A nanobody against a bacterial DUF488 domain-containing protein

An arginine stands out from a strand near the N terminus of the target, a bacterial DUF488 domain-containing protein. That strand, a helix near the C terminus and the adjoining loops make up the site for this series of nanobody variants. Nothing here was measured: structures and outcomes alike are computed predictions.

Target sequence: MLVRIKRIYDEPEAEDGERILVDRLWPRGCRKEKAKLDAWMKDVAPSAELRRWFDHKPERWAKFKERYQAELKDNPALDGLRERAATKTVTLLYGSSNRNLNQAVVLAEFLADRC

Starting nanobody, numbered sequentially along the chain: EVQLVESGGGLVQPGGSLRLSCAASGRIPTIFPMAWYRQAPGKGRELVAGISSSGSTKYADSVKGRFTISRDNAKNTLYLQMNSLRPEDTAVYYCVARALVFSPRNPNILELRTYWGQGTLVTVSS

Modelled complex:
């Protein structure tokens, strides 16, 4: 399983494999024809309530991870993402300017944590 | 690039205690899941204890109540407190981490990678 994480605004590359957007809302200023998405999986993204509460505040990061992981625990949309990642390279795309404190990071870590 | 260095292994009598440490170094942008595995002679590696990126812990049945995993996020150091040691706990203990790291070819990309330490020997014998 190879999982990559990059901003949707970064140049698409062959090494990206399947390019999957994991924002709930379409990123501002992103043109669909240039994004080269294989999928837009809105249903794995944080809920609108959680996203608004987090509001990119670094002091909320630890609690955001906890709450988002709880949302993912029983999320059936995650099964499709797991299947894609099992057979090919997946690049999780996000819009946030913070490359370290965003939902794609938490999602990749959740895929790595197995119970 | 991430390096994991274990320490604290040694020889101890049955019923004794040891505390293992694993220092993680390198450019790691986030808090990441870590675990202890062990490998006894002639056997495969088995999970001993794990700690998730959020701090949730899990233990193998054989060590529950005797071993405690913990970590210090400020020092990027993982610990395993081993109490009431038994001869069957004799093994090489490995620290493992699954971390998002910057791609060496493109620092704007994070890649999920697994890292293993070199191991520390624990021997429980009279």

The binder's CDR3 runs along the target strand, with L110 and L112 making backbone hydrogen bonds to target I5 and V3. Between them, binder E111 forms a salt bridge with the arginine, R4. CDR1 and CDR2 approach the helix and its surroundings. Each candidate is compared with the working design, the best so far, and its swaps are kept only if it takes over that role.

If I31D+L112R is engineered into this binder, the target is predicted to find it a looser partner. Binder I31 in CDR1 only grazes target K65 and E109, while L112 pairs with target V3 and rests against A112. The candidate cannot be placed reliably. A charge may be unwelcome in the nonpolar spot that L112 occupies, but either swap could be responsible.

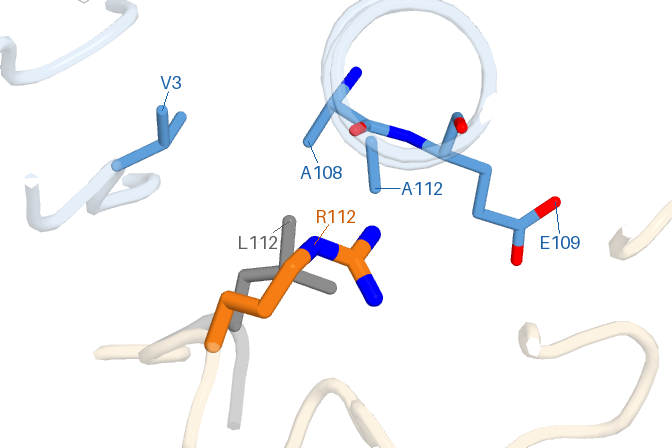
L112R beside target V3, A108, E109 and A112, with the old side chain gray, the new one orange and target residues blue. The close-ups each come from a single predicted structure, whose polar contacts are dashed; the text follows the consensus of the predictions, so the two can differ.

S53D+L100K probably impairs binding, according to the model. Binder S53 in CDR2 starts out hydrogen bonded to target E109, and L100 in CDR3 lies against target I5, V105 and A108. No dependable pose emerges afterwards, so we can only infer that an acid beside a glutamate, a lysine among hydrophobic groups, or both are costly.

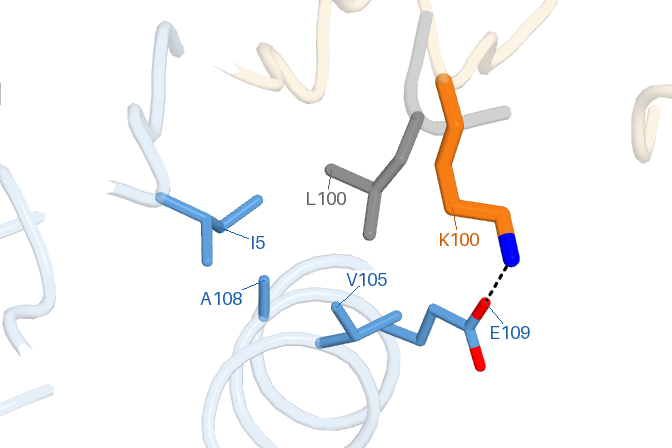
L100K with target I5, V105, A108 and E109.

Against the target, T30S makes for a better predicted binder. The CDR1 threonine brushes target N100 and E109, whereas the serine, a methyl group smaller, has no persistent partner. The contacts do not explain the gain. T30S joins the working design.

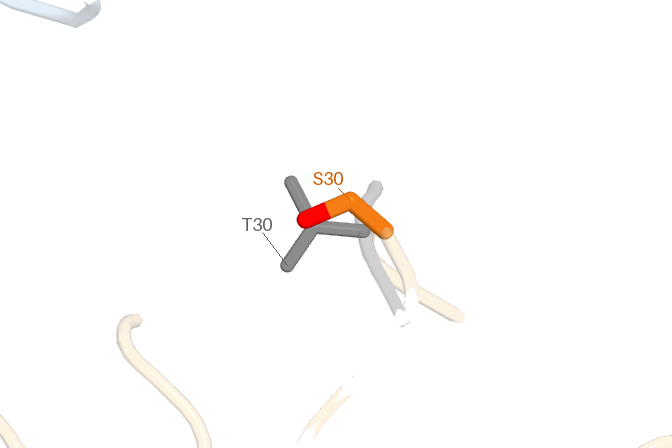
T30S, with the old binder laid onto the new pose and no target residue near enough to draw.

With N108W+E111Y built in, the target is expected to find the binder a far looser partner. Binder N108 lies against target R99 and makes a backbone hydrogen bond to it, while E111 pairs with target R4. The swaps put bulky aromatics at both CDR3 positions and remove a complementary charge, but without a trustworthy pose their effects cannot be separated.

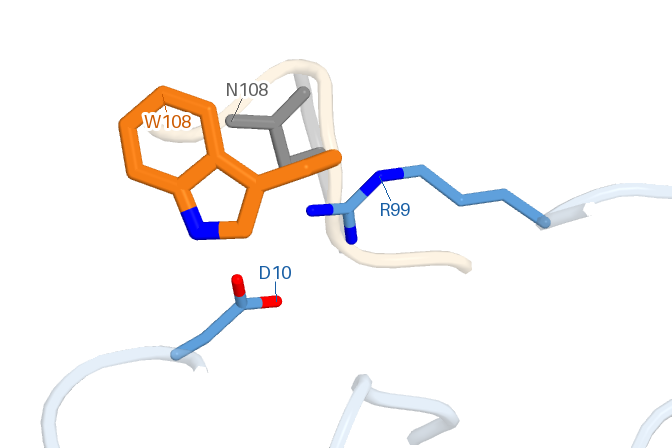
N108W with target D10 and R99.

S53A probably makes little difference to modelled binding. In the current working design, binder S53 only skims target K65, Q69, E109 and D113, and alanine just reaches D113. The hydroxyl seems to contribute little in this setting, and the working design keeps its serine.

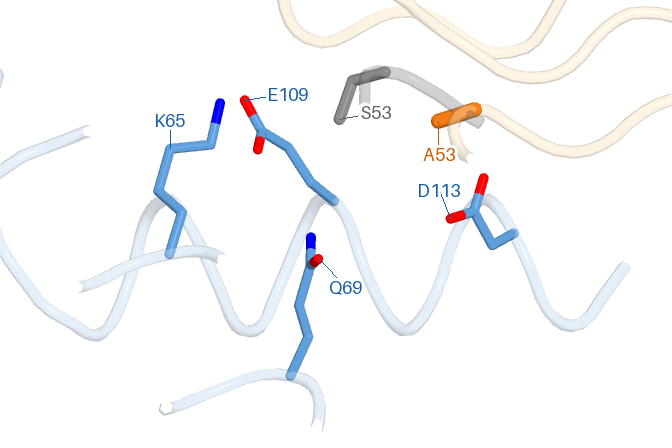
S53A with target K65, Q69, E109 and D113.

P29F+N106P makes for a far better binder in the prediction. Binder P29 in CDR1 has no lasting contact, but phenylalanine reaches target N100 and lies against it. In CDR3, N106 grazes target E13 and the proline has no regular partner.

The surroundings shift too. Binder F32 settles onto target E109 and A112, binder P107 takes over from N108 at target R99, and binder L100 leaves target V105. The new ring plausibly adds buried surface while the proline stiffens the loop, though neither swap is tested alone. Both are carried forward.

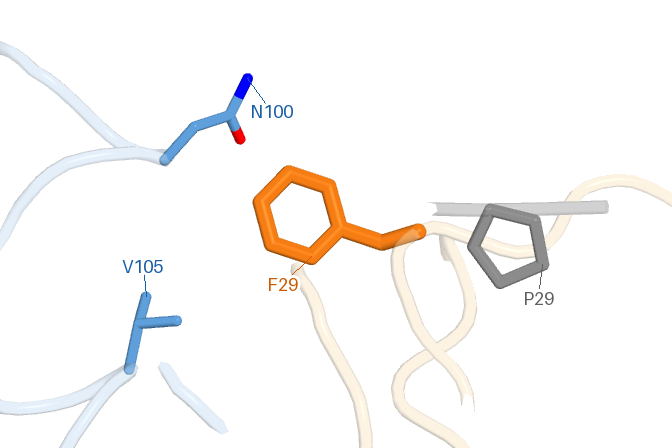
P29F with target N100 and V105.

If P107L is introduced, the computed result is a looser partner for the target. Binder P107 rests against target R99, a contact that leucine fails to keep. Binder I109 also comes off target R4, although F29 gains target V105. The proline ring may be holding this part of CDR3 in a shape that fits.

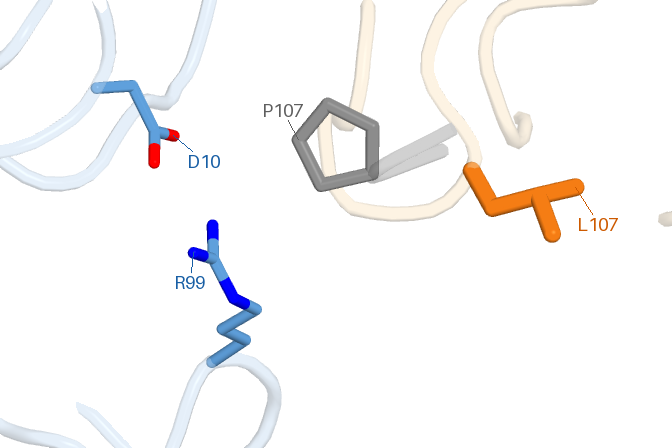
P107L with target D10 and R99.

L110I+E111Y is predicted to impair binding severely. Isoleucine at binder position 110 keeps both the backbone pairing and the packing with target I5. Tyrosine at 111 still lies against target R4 but cannot form the salt bridge. Binder F32 loses target A112 and binder P107 loses target R99, while F29 picks up target V105. The missing charge is the likelier culprit, though this pair cannot establish that.

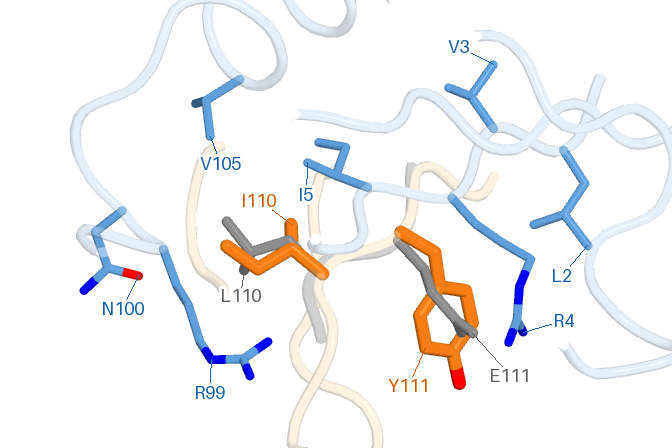
L110I+E111Y with target L2, V3, R4, I5, R99, N100 and V105.

Against the target, E111Y alone makes for a far worse modelled binder. The tyrosine both touches target R4 and hydrogen bonds to it, yet a neutral hydroxyl is apparently no substitute for a carboxylate. Binder P107 and I109 slip off target R99 and R4 respectively, and F29 again gains target V105. This swap is sufficient for a large loss, so it could account for both earlier pairs that contain it.

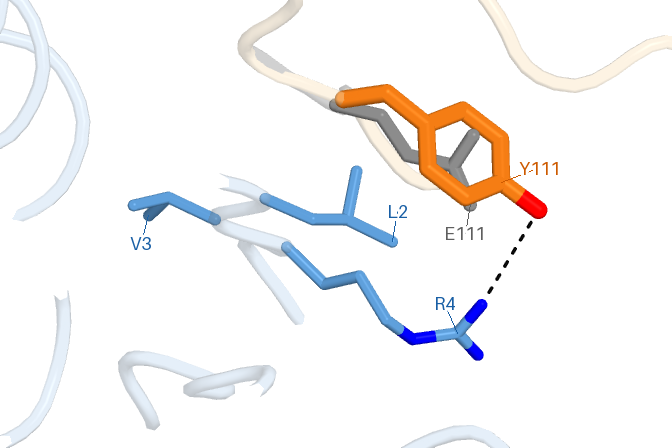
E111Y with target L2, V3 and R4.

Put P33S+L112F into the binder, and the target is predicted to find it a much looser partner. Binder P33 in CDR1 sits against target A112, D113 and C115, and binder L112 fits against target V3 and A112. The candidate has no reliable placement. Serine may loosen CDR1, or phenylalanine may be too large for the leucine's space.

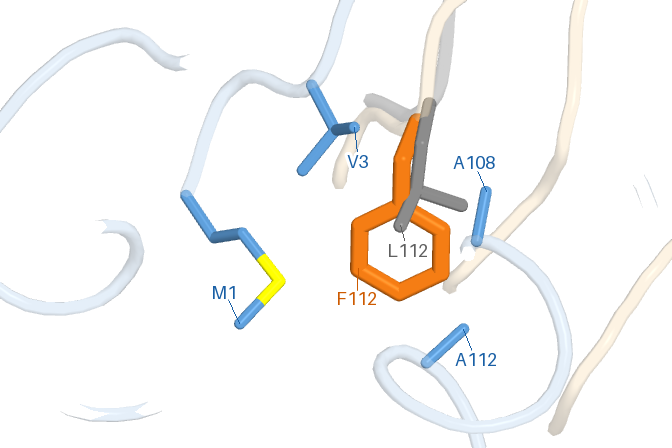
L112F, laid onto the earlier design's pose, with target M1, V3, A108 and A112.

F102Q probably leaves binding about where it is, going by the model. Either side chain at this CDR3 position makes only glancing contact with target N100, which may be why an amide can stand in for an aromatic ring. The phenylalanine stays.

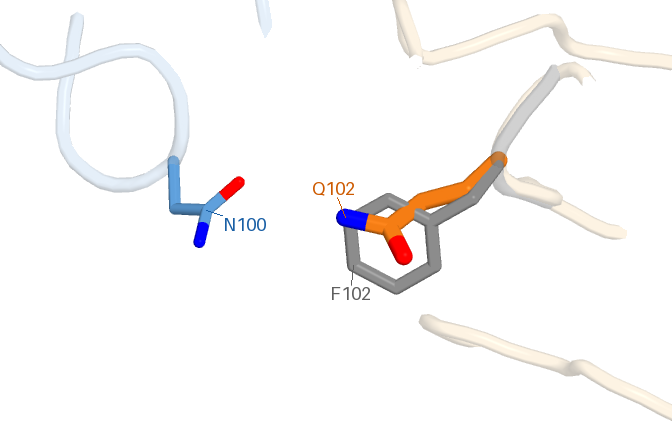
F102Q with target N100.

Against this target, F32G makes for a better computed binder. The CDR1 phenylalanine lies on target E109 and A112, and glycine gives up those contacts. In exchange, binder S30 hydrogen bonds to target E109 and binder L100 packs against the same residue. Removing the ring may give the glutamate a more suitable polar partner, or glycine may let the loop adjust. F32G enters the working design.

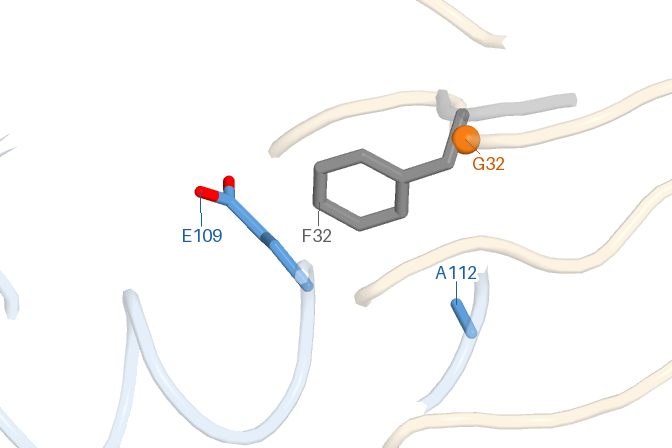
F32G with target E109 and A112.

If E111G+R113Q is engineered in, we expect a far looser partner. Glycine at binder position 111 loses the salt bridge and packing with target R4, and glutamine at 113 scarcely reaches target L2, where the arginine rests. Binder P107 and I109 also lose their hold on target R99 and R4. This fits a need for the acid at 111, although the two swaps come together here.

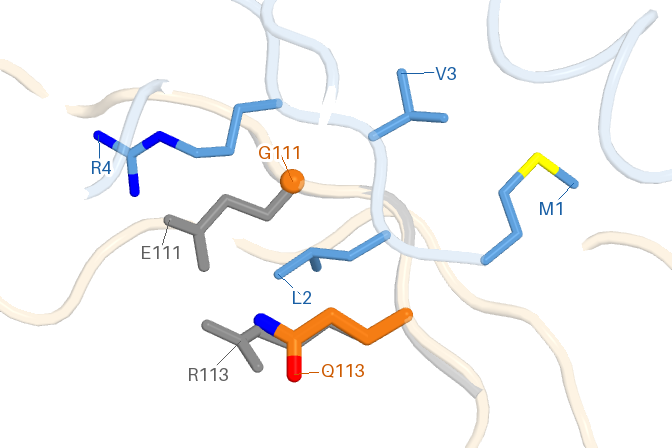
E111G+R113Q with target M1, L2, V3 and R4.

R113N probably makes no real difference to predicted binding. Asparagine lies against target L2 as the arginine does, though binder R98 loses its contact with target M1. This CDR3 position seems not to need a positive charge, which points further toward E111G in the previous candidate. The working design retains R113.

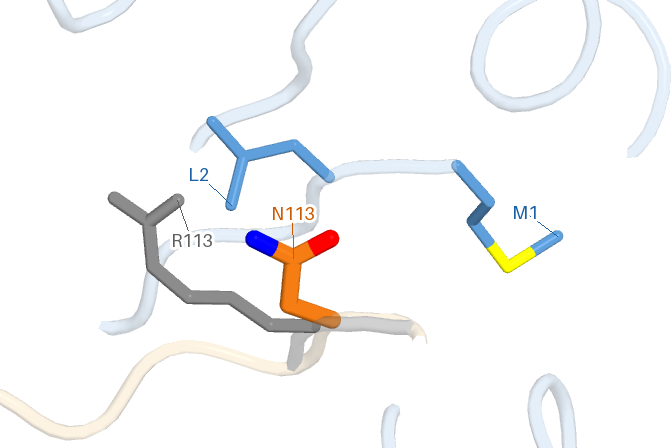
R113N with target M1 and L2.

S52R makes for an essentially unchanged binder in the model. The CDR2 serine is at the fringe of target D113, while the arginine brings its charge near target R114, and binder R98 again loses target M1. Like charges ought to repel, but a flexible side chain at the rim may be screened by solvent. The swap is not kept.

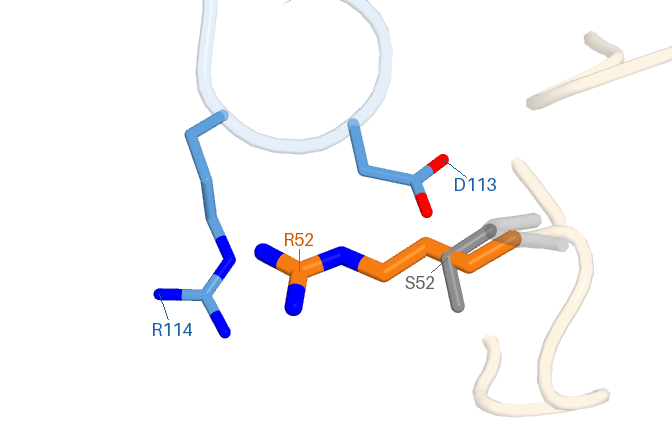
S52R with target D113 and R114.

With P107W in place, the target is expected to find the binder a looser partner. Tryptophan loses the proline's contact with target R99 and finds no stable alternative, although binder N108 moves against R99 instead. Leucine and tryptophan fare alike here, suggesting that proline's compact shape or backbone restraint matters more than hydrophobic bulk.

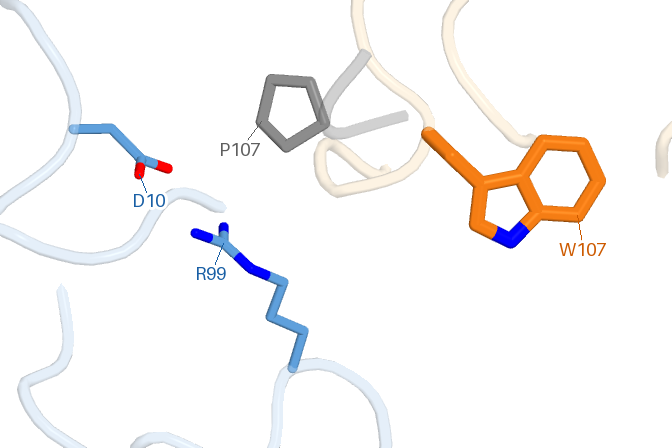
P107W with target D10 and R99.

L100H probably impairs binding greatly, as modelled. Binder L100 lies against target E109, whereas histidine turns to target V105, touching it and hydrogen bonding to its backbone. Binder S53 switches its hydrogen bond from target D113 to E109, and the side chain of binder L112 shifts from target V3 to A108. A polar ring may suit this largely nonpolar stretch poorly and displace its neighbours, despite the new bond.

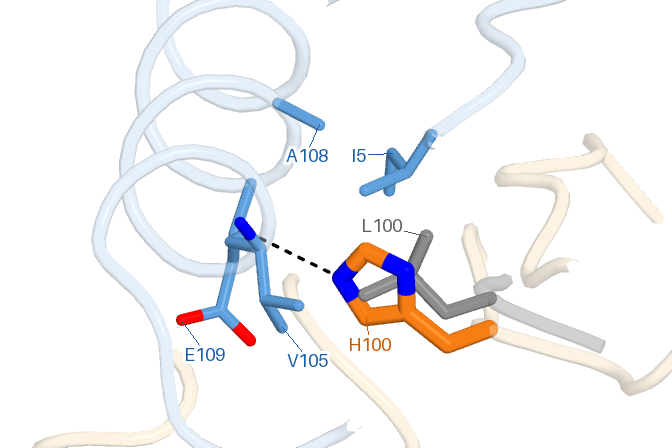
L100H with target I5, V105, A108 and E109.

The best design of the series carries P29F+T30S+F32G+N106P. It ranks far above the start in the predictions, and its interface is modelled with confidence.

Final sequence: EVQLVESGGGLVQPGGSLRLSCAASGRIFSIGPMAWYRQAPGKGRELVAGISSSGSTKYADSVKGRFTISRDNAKNTLYLQMNSLRPEDTAVYYCVARALVFSPRPPNILELRTYWGQGTLVTVSS

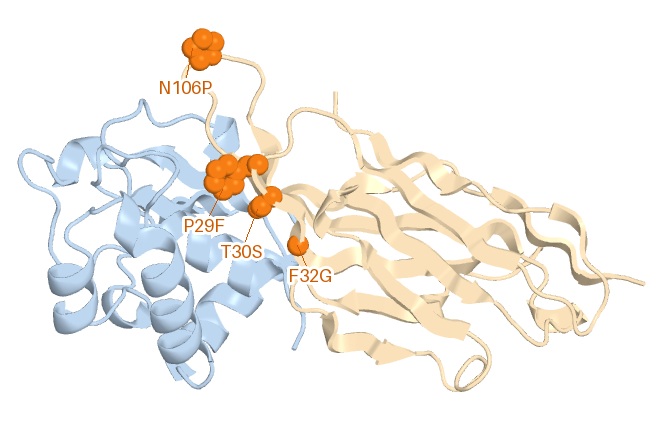
The final complex, with the target pale blue, the binder pale orange and side chains that differ from the start as orange spheres.

The predictions favor a binder whose CDR3 pairs with the target strand, with binder L110 and L112 on target I5 and V3 and a glutamate at 111 to meet target R4. Around that core, they prefer leucine to histidine at binder position 100, against the helix, and proline at 107, against target R99. In CDR1 they favor serine at 30 and glycine at 32, a combination that lets the serine reach target E109. Phenylalanine at binder position 29, lying on target N100 and V105, is favored together with proline at 106.

Binder positions 52, 53, 102 and 113 tolerate the single swaps tried. The things to avoid are losing the acid at 111, putting a polar ring at 100 and replacing P107 with a larger hydrophobic side chain. Charge or extra bulk at binder position 112 also looks unfavorable, though that evidence comes only from paired swaps.